The target is the enamine deaminase RidA from an unclassified Arthrobacter.

Target sequence: MKRKLEAATVGPFSAGIISDGICYLSAQGGLDPMTGDVVPGGIRAETRQAMENIAAILASGGMTLDDVLTVTCYLTDISEWPAMNEEYASHFGADQILPARTAVAVAALPLNLRIEIAATARAPR

Starting minibinder: SKEEEKKAREAAFKKFKKEAAKFKKDASDENLKKLVGAVKEFAKVNGGNTAFLYLLLQKGLTKEQHQKFLDAMEQ

Structure prediction before any mutation:
């Protein structure tokens, strides 16, 4: 049935919900987990932190990035896609089956984030 | 104050790292309880956000040790 991951959020939503063997994650941006501030360093730094924040939420449910099935990347500037893509790719091993992915531009993101990343993952039953 | 809150987070994080290292070396029930306590204390000073501690433990512990920790947190 539906259950919430132990990871907490700052806002009126869950960080992750597991139902029927699938984990649904709230979108994660490049926010420093200690301060809540957007990390400095531009799209590469924000992508790195967003991926780490996803991995952290997954870890609270005993999952890893290898369990991710789908990814949606929301960018405020599509010209930053190549730099985002290089950082994103570094979070997966050479032999891993990569998640299905969509990347799109949006008009804006909260906190003037450059990127948010939403994901689903396979979960323990 | 913000400075006092920052010092409290840093102190709680330092204690977490110490207890995580102890549990990695000796995965006893006693060290497990101390590690769980350190995570819960960190939650109090970081607005309830503990997710990245789970990632650090996942990277640092064996799968068996990490599962023991997850089971204990669900209590």
């Amino acid at each position: 049935m539906k259950r919430k991951l132990e990871a907490a959020t700052v806002g009126p939503f869950s960080a992750g919900i597991i139902s029927d063997g699938i984990c649904y994650l709230s979108a994660q941006g490049g926010l420093d987990p200690m301060t809540g501030d957007v990390v400095p360093g531009g799209i590469r730094a924000e992508t790195r932190q967003a991926m780490e924040n996803i991995a952290a939420i997954l870890a609270s449910g005993g999952m890893t990035l290898d369990d991710v099935l789908t990814v949606t990347c929301y960018l405020t500037d599509i010209s930053e896609w190549p730099a985002m893509n290089e950082e994103y790719a570094s979070h997966f091993g050479a032999d891993q089956i990569l998640p299905a992915r969509t990347a799109v531009a949006v008009a804006a993101l909260p906190l003037n984030l450059r990127i948010e990343i939403a994901a689903t993952a396979r979960a323990p039953r | 104050s913000k400075e006092e809150e920052k010092k409290a987070r840093e102190a709680a994080f330092k204690k977490f790292k110490k207890e995580a290292a102890k549990f990695k070396k000796d995965a006893s029930d006693e060290n497990l309880k101390k590690l769980v306590g350190a995570v819960k204390e960190f939650a109090k000073v970081n607005g309830g956000n503990t997710a990245f501690l789970y990632l650090l433990l996942q990277k640092g512990l064996t799968k068996e040790q990490h599962q023991k920790f997850l089971d204990a947190m669900e209590q």

All structures and binding effects described here come from computer prediction, not laboratory measurement.

## Lys15→Glu + Ala43→Gly

There is reason to expect that Lys15→Glu + Ala43→Gly strengthens binding over the starting design, our first reference. Neither binder position, in helices 1 and 2 respectively, holds a steady contact with RidA before or after, so the contacts don't explain the gain. This variant becomes the reference.

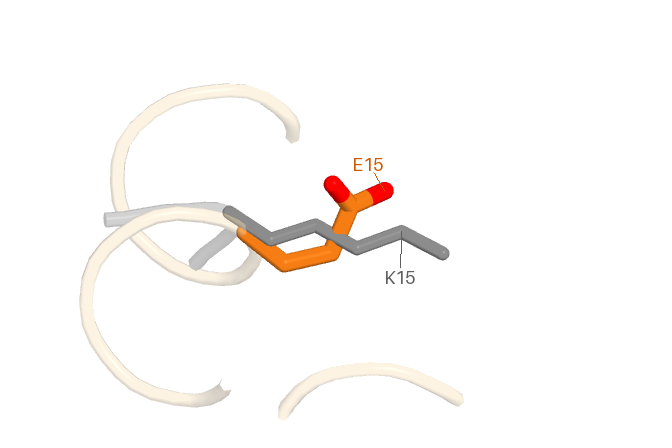
Lys15→Glu, with the old side chain gray and the new one orange; target residues, blue in other close-ups, are too distant to appear. The close-ups each come from a single predicted structure, whose polar contacts are dashed; the text follows the consensus of the predictions, so the two can differ.

## Ala51→Tyr + Leu70→Met

In silico, affinity falls sharply with Ala51→Tyr + Leu70→Met. In the reference, Ala51 in binder helix 3 nestles against target Ala56 and Ile57, while Leu70 in helix 4 meets target Ser60. The variant cannot be placed reliably on RidA. Tyrosine may be too bulky for the alanine's space, though either change could be responsible.

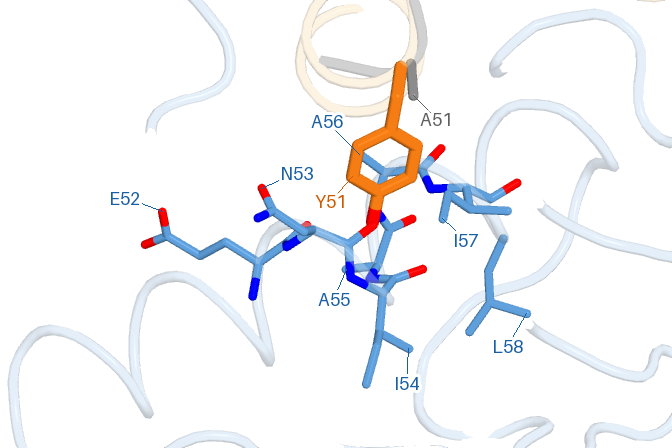
Ala51→Tyr, overlaid on the reference pose, beside target residues Glu52 through Leu58.

## Phe42→Tyr

The Phe42→Tyr variant should bind far less tightly than the reference. Either ring, in helix 2, rests on target Met34, and binder Phe52 gains a contact there, but binder Asn46 loses its hydrogen bond to the backbone of target Pro33. The added hydroxyl may be a poor match for this greasy patch.

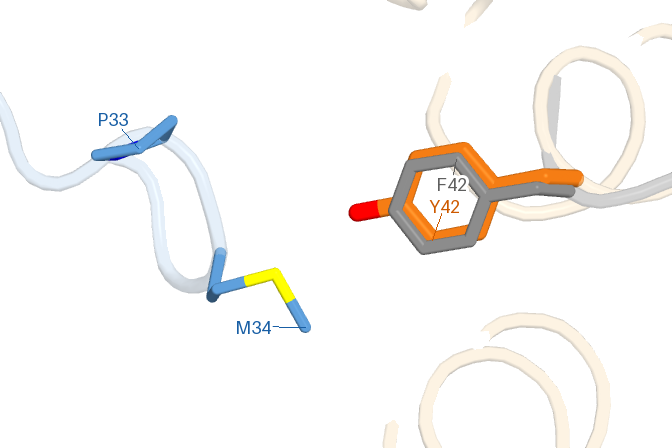
Phe42→Tyr with target Pro33 and Met34.

## Asn46→Ile

The Asn46→Ile variant is predicted to bind about as tightly as the reference, which stays in place. Isoleucine's side chain cannot donate this loop residue's hydrogen bond to target Pro33, while binder Phe52 again picks up target Met34. The bond seems dispensable, or the new packing compensates.

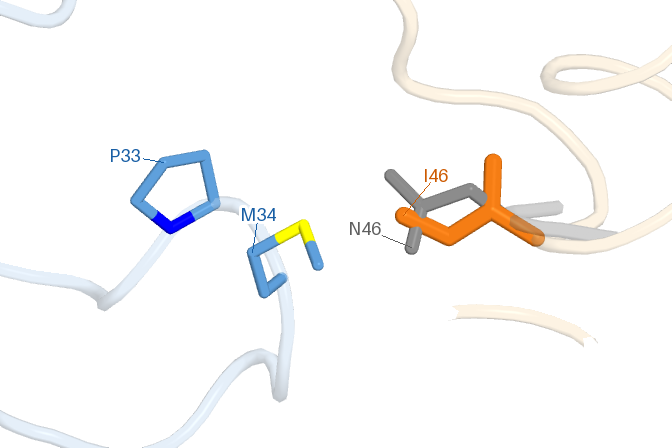
Asn46→Ile with target Pro33 and Met34.

## Gln58→Met

We can expect Gln58→Met to make binding much weaker. Gln58, in helix 3, lies against target Ala59 and hydrogen-bonds to the backbone of target Met63. Methionine keeps the Ala59 contact and reaches target Thr64, but has no amide to make the bond. Extra packing appears to be a poor substitute here.

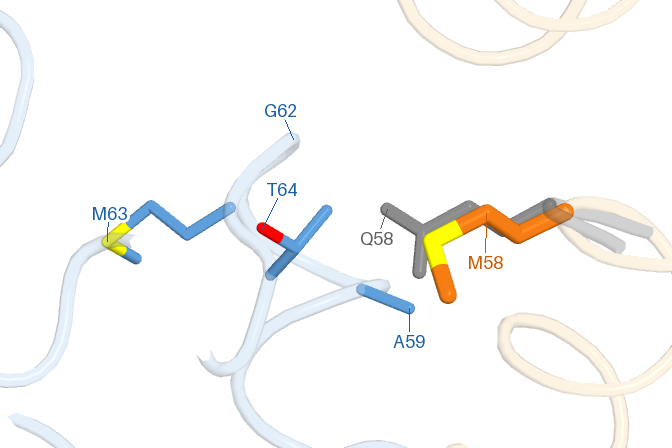
Gln58→Met with target Ala59, Gly62, Met63 and Thr64.

## Phe42→Tyr + Gly48→Glu

With Phe42→Tyr + Gly48→Glu, computed affinity declines relative to the reference. Tyr42 still meets target Met34, and Glu48 in the binder's loop grazes target Ala8, where glycine had no lasting contact. The loss is smaller than with Tyr42 alone, so the glutamate may offset some of the damage.

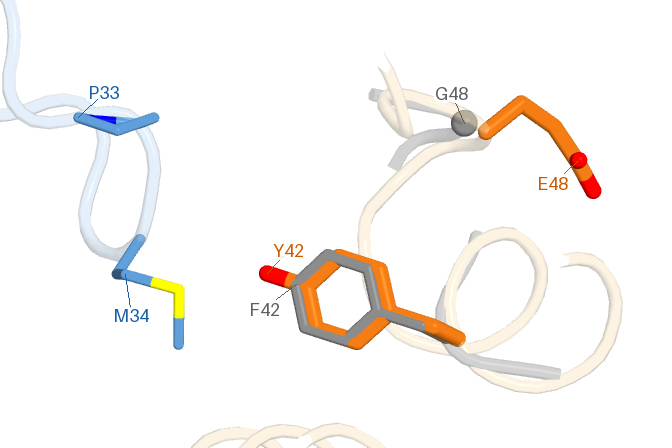
Phe42→Tyr + Gly48→Glu with target Pro33 and Met34.

## Asn49→Gln + Asp71→Glu

The Asn49→Gln + Asp71→Glu variant should bind less tightly than the reference. The longer loop residue at 49 trades a faint contact with target Pro33 for faint ones with Ala8 and Val10. Position 71, in helix 4, stays off the interface. Such marginal contacts leave the decline unexplained.

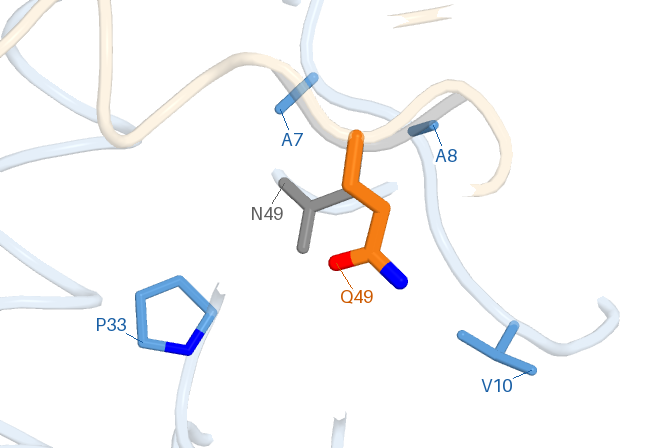
Asn49→Gln with target Ala7, Ala8, Val10 and Pro33.

## Leu55→Met

As modelled, the Leu55→Met variant binds much less tightly than the reference. Leu55, in helix 3, sits against Ala55, Ala56 and Ala59 on a target helix. Methionine gives up Ala59 and reaches target Glu52 instead. Leucine's compact, forked shape probably fits this alanine-rich surface better than a flexible chain does.

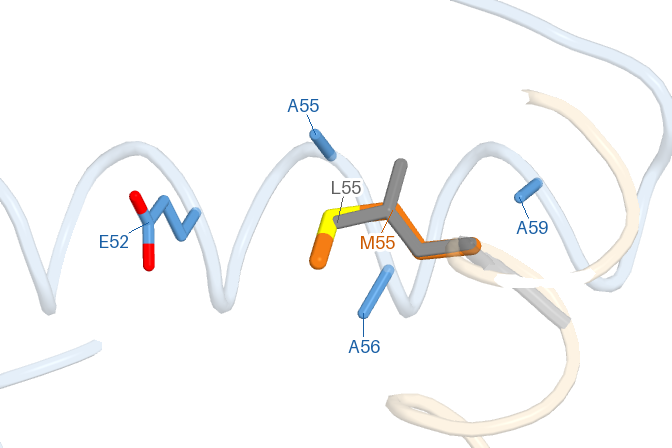
Leu55→Met with target Glu52, Ala55, Ala56 and Ala59.

## Lys40→Arg + Leu55→Tyr

Lys40→Arg + Leu55→Tyr is expected to weaken binding greatly. Position 40, in helix 2, has no stable target contact with either side chain. Tyr55 keeps target Ala55 and Ala56 but loses Ala59, while binder Phe52 gains target Met34. A poorly fitting ring at 55 is the likelier cause, though it isn't tested alone.

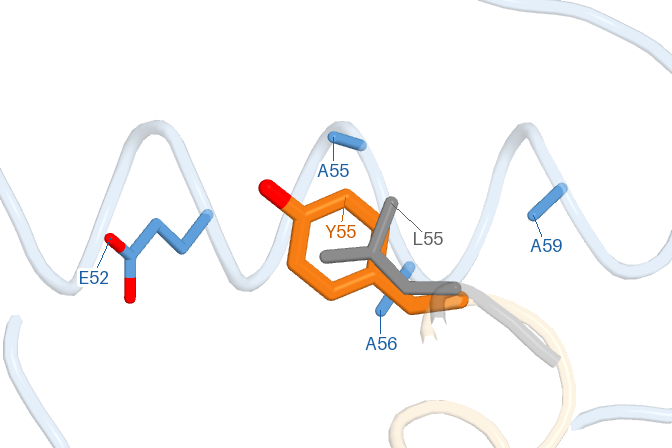
Leu55→Tyr with target Glu52, Ala55, Ala56 and Ala59.

## Thr50→Trp

In silico, the Thr50→Trp variant's affinity drops far below the reference's. Thr50, at the start of helix 3, has no regular partner on RidA. Tryptophan reaches target Ala8, and binder Phe52 gains target Met34. These added contacts don't account for the loss, though the large ring may be hard to accommodate.

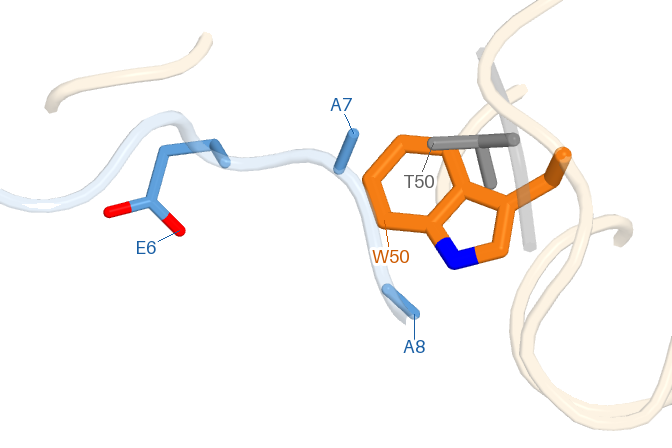
Thr50→Trp with target Glu6, Ala7 and Ala8.

## Leu56→Ile + Leu70→Phe

The Leu56→Ile + Leu70→Phe variant should bind more tightly than the reference. Position 56, in helix 3, remains outside the interface. Where Leu70 meets only target Ser60, phenylalanine also covers Gly61 and Gly62. Glycines leave backbone exposed for a flat ring to lie on, which plausibly helps, although Ile56 may contribute too. Both changes carry forward.

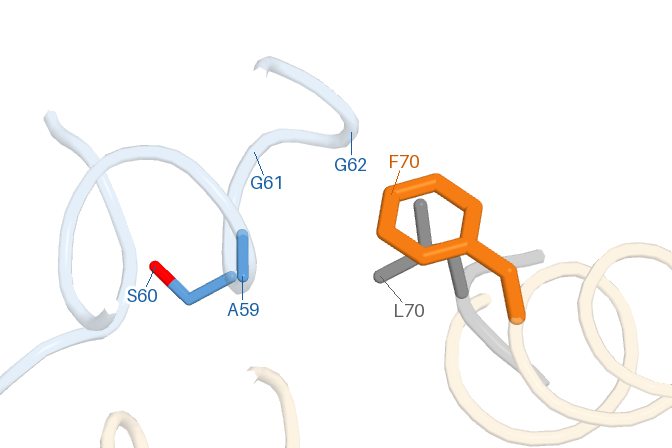
Leu70→Phe with target Ala59, Ser60, Gly61 and Gly62.

## His66→Phe

The His66→Phe variant is predicted to bind more tightly than the updated reference. Histidine, in helix 4, makes no persistent contact, whereas phenylalanine brushes target Ala59. Binder Leu55 shifts from target Ala59 to Glu52, and binder Arg9 stops packing against target Met34. A less polar ring may suit the nearby alanine, but so light a touch is thin evidence. This variant becomes the reference.

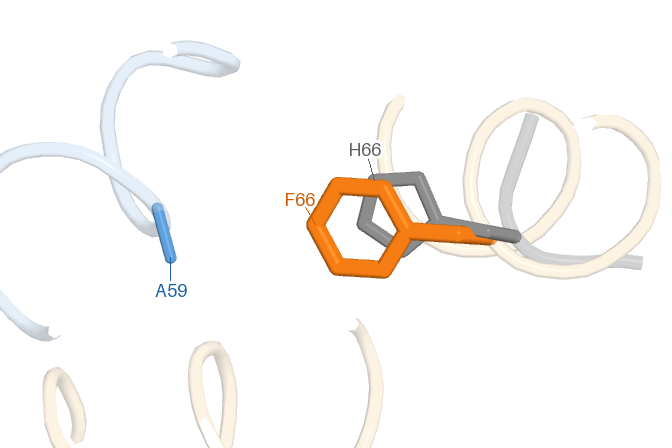
His66→Phe with target Ala59.

## Phe13→Tyr + Leu55→Ile

There is reason to expect much weaker binding from Phe13→Tyr + Leu55→Ile. Either ring at 13, in helix 1, contacts target Met34. Ile55 keeps target Ala55 and Ala56 but exchanges Glu52 for Ala59. Isoleucine's branching near the backbone may spoil the fit, or the new hydroxyl may sit badly beside Met34.

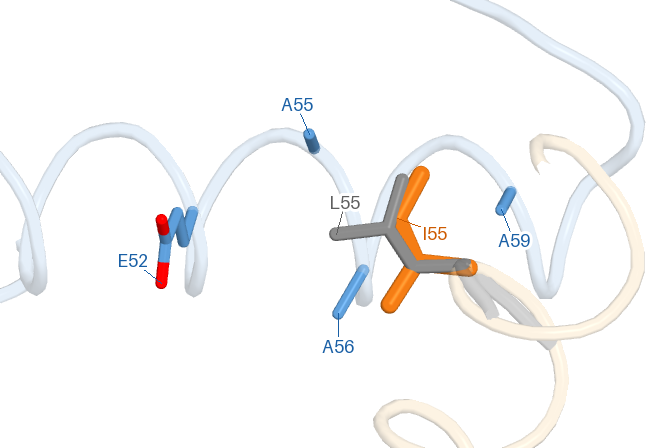
Leu55→Ile with target Glu52, Ala55, Ala56 and Ala59.

## Phe52→Asp

Computed affinity declines steeply with Phe52→Asp. Phe52, in helix 3, covers target Pro33 and Met34, while aspartate retains only Pro33. Binder Asn49 gains target Ala8, and binder Leu55 moves from target Glu52 back to Ala59. Replacing a broad hydrophobic ring with a small charged group is probably costly on this nonpolar patch.

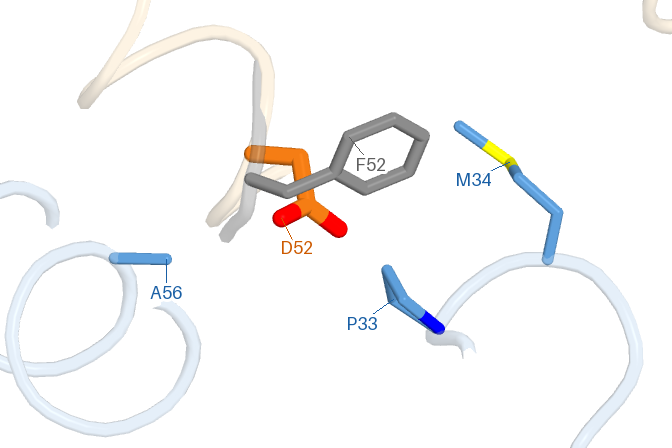
Phe52→Asp with target Pro33, Met34 and Ala56.

## Leu55→Tyr + Gln58→Tyr

The Leu55→Tyr + Gln58→Tyr variant should bind far less tightly than the reference. The original residues supply packing along the target helix and the hydrogen bond to target Met63. No trustworthy bound arrangement emerges for the variant, so its contacts are unknown, but neighbouring tyrosines could well crowd this face of helix 3.

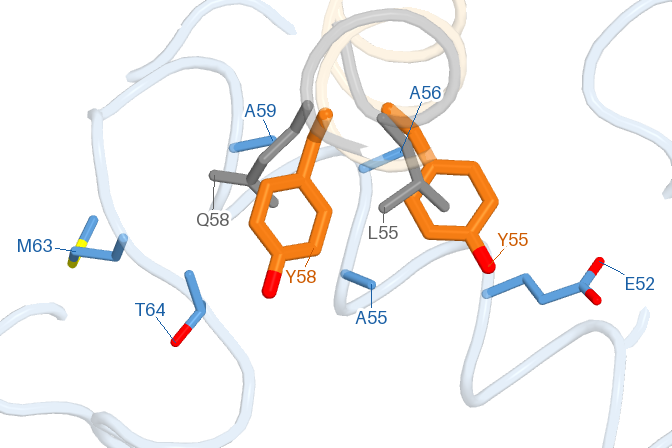
Leu55→Tyr + Gln58→Tyr with target Glu52, Ala55, Ala56, Ala59, Met63 and Thr64.

## Phe13→Ser + Phe70→Tyr

As modelled, the Phe13→Ser + Phe70→Tyr variant binds less tightly than the reference. Serine loses the ring's contact with target Met34, and binder Arg9 loses its hydrogen bond to that residue's backbone. Tyr70 stays on target Gly61 and Gly62, adding a hydrogen bond to the Gly61 backbone. The losses around Met34 may outweigh that gain, though neither change is tested alone.

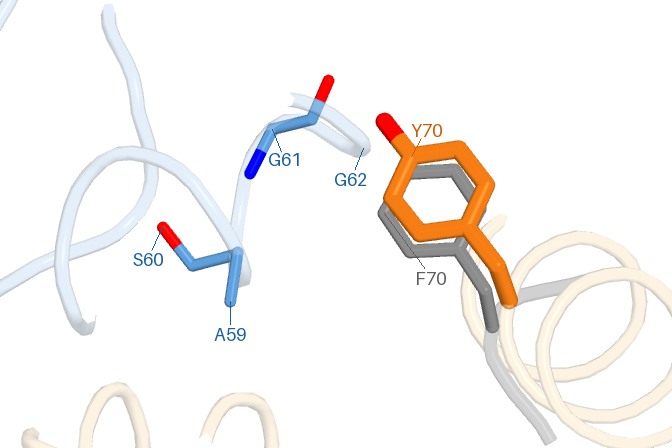
Phe70→Tyr with target Ala59, Ser60, Gly61 and Gly62.

## What RidA wants from a binder

The best design is the His66→Phe variant, which carries Lys15→Glu + Ala43→Gly + Leu56→Ile + His66→Phe + Leu70→Phe. It is predicted to bind far better than the start, with a confidently modelled interface.

Final sequence: SKEEEKKAREAAFKEFKKEAAKFKKDASDENLKKLVGAVKEFGKVNGGNTAFLYLILQKGLTKEQFQKFFDAMEQ

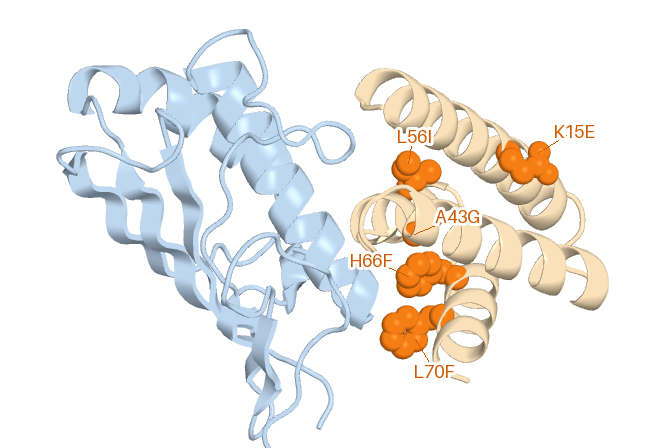
The final complex, with the target pale blue, the binder pale orange and side chains that differ from the start as orange spheres.

The predictions favor close-fitting, mostly nonpolar side chains along the target's alanine-rich helix. Binder Ala51 offers a small side chain to target Ala56, Leu55 fits against target Glu52, Ala55 and Ala56, and Tyr54, never varied, covers target Ala59 and Ser60. Gln58 adds an amide that bonds to the backbone of target Met63. Phenylalanine is favored at binder position 66 and, alongside Ile56, at 70, where it lies over target Gly61 and Gly62.

At the target's Pro33 and Met34 loop, the favored arrangement is a nonpolar aromatic cluster of binder Phe13, Phe42 and Phe52. Binder Arg9 and Asn46 bond to the loop's backbone, though Asn46 appears replaceable.

The predictions argue against a hydroxyl at binder position 42, aspartate at 52, tryptophan at 50, giving up Leu55 or Gln58 and, less certainly, bulk at 51 or a small residue at 13. On this surface, matching shape and polarity seems to matter more than simply adding contacts.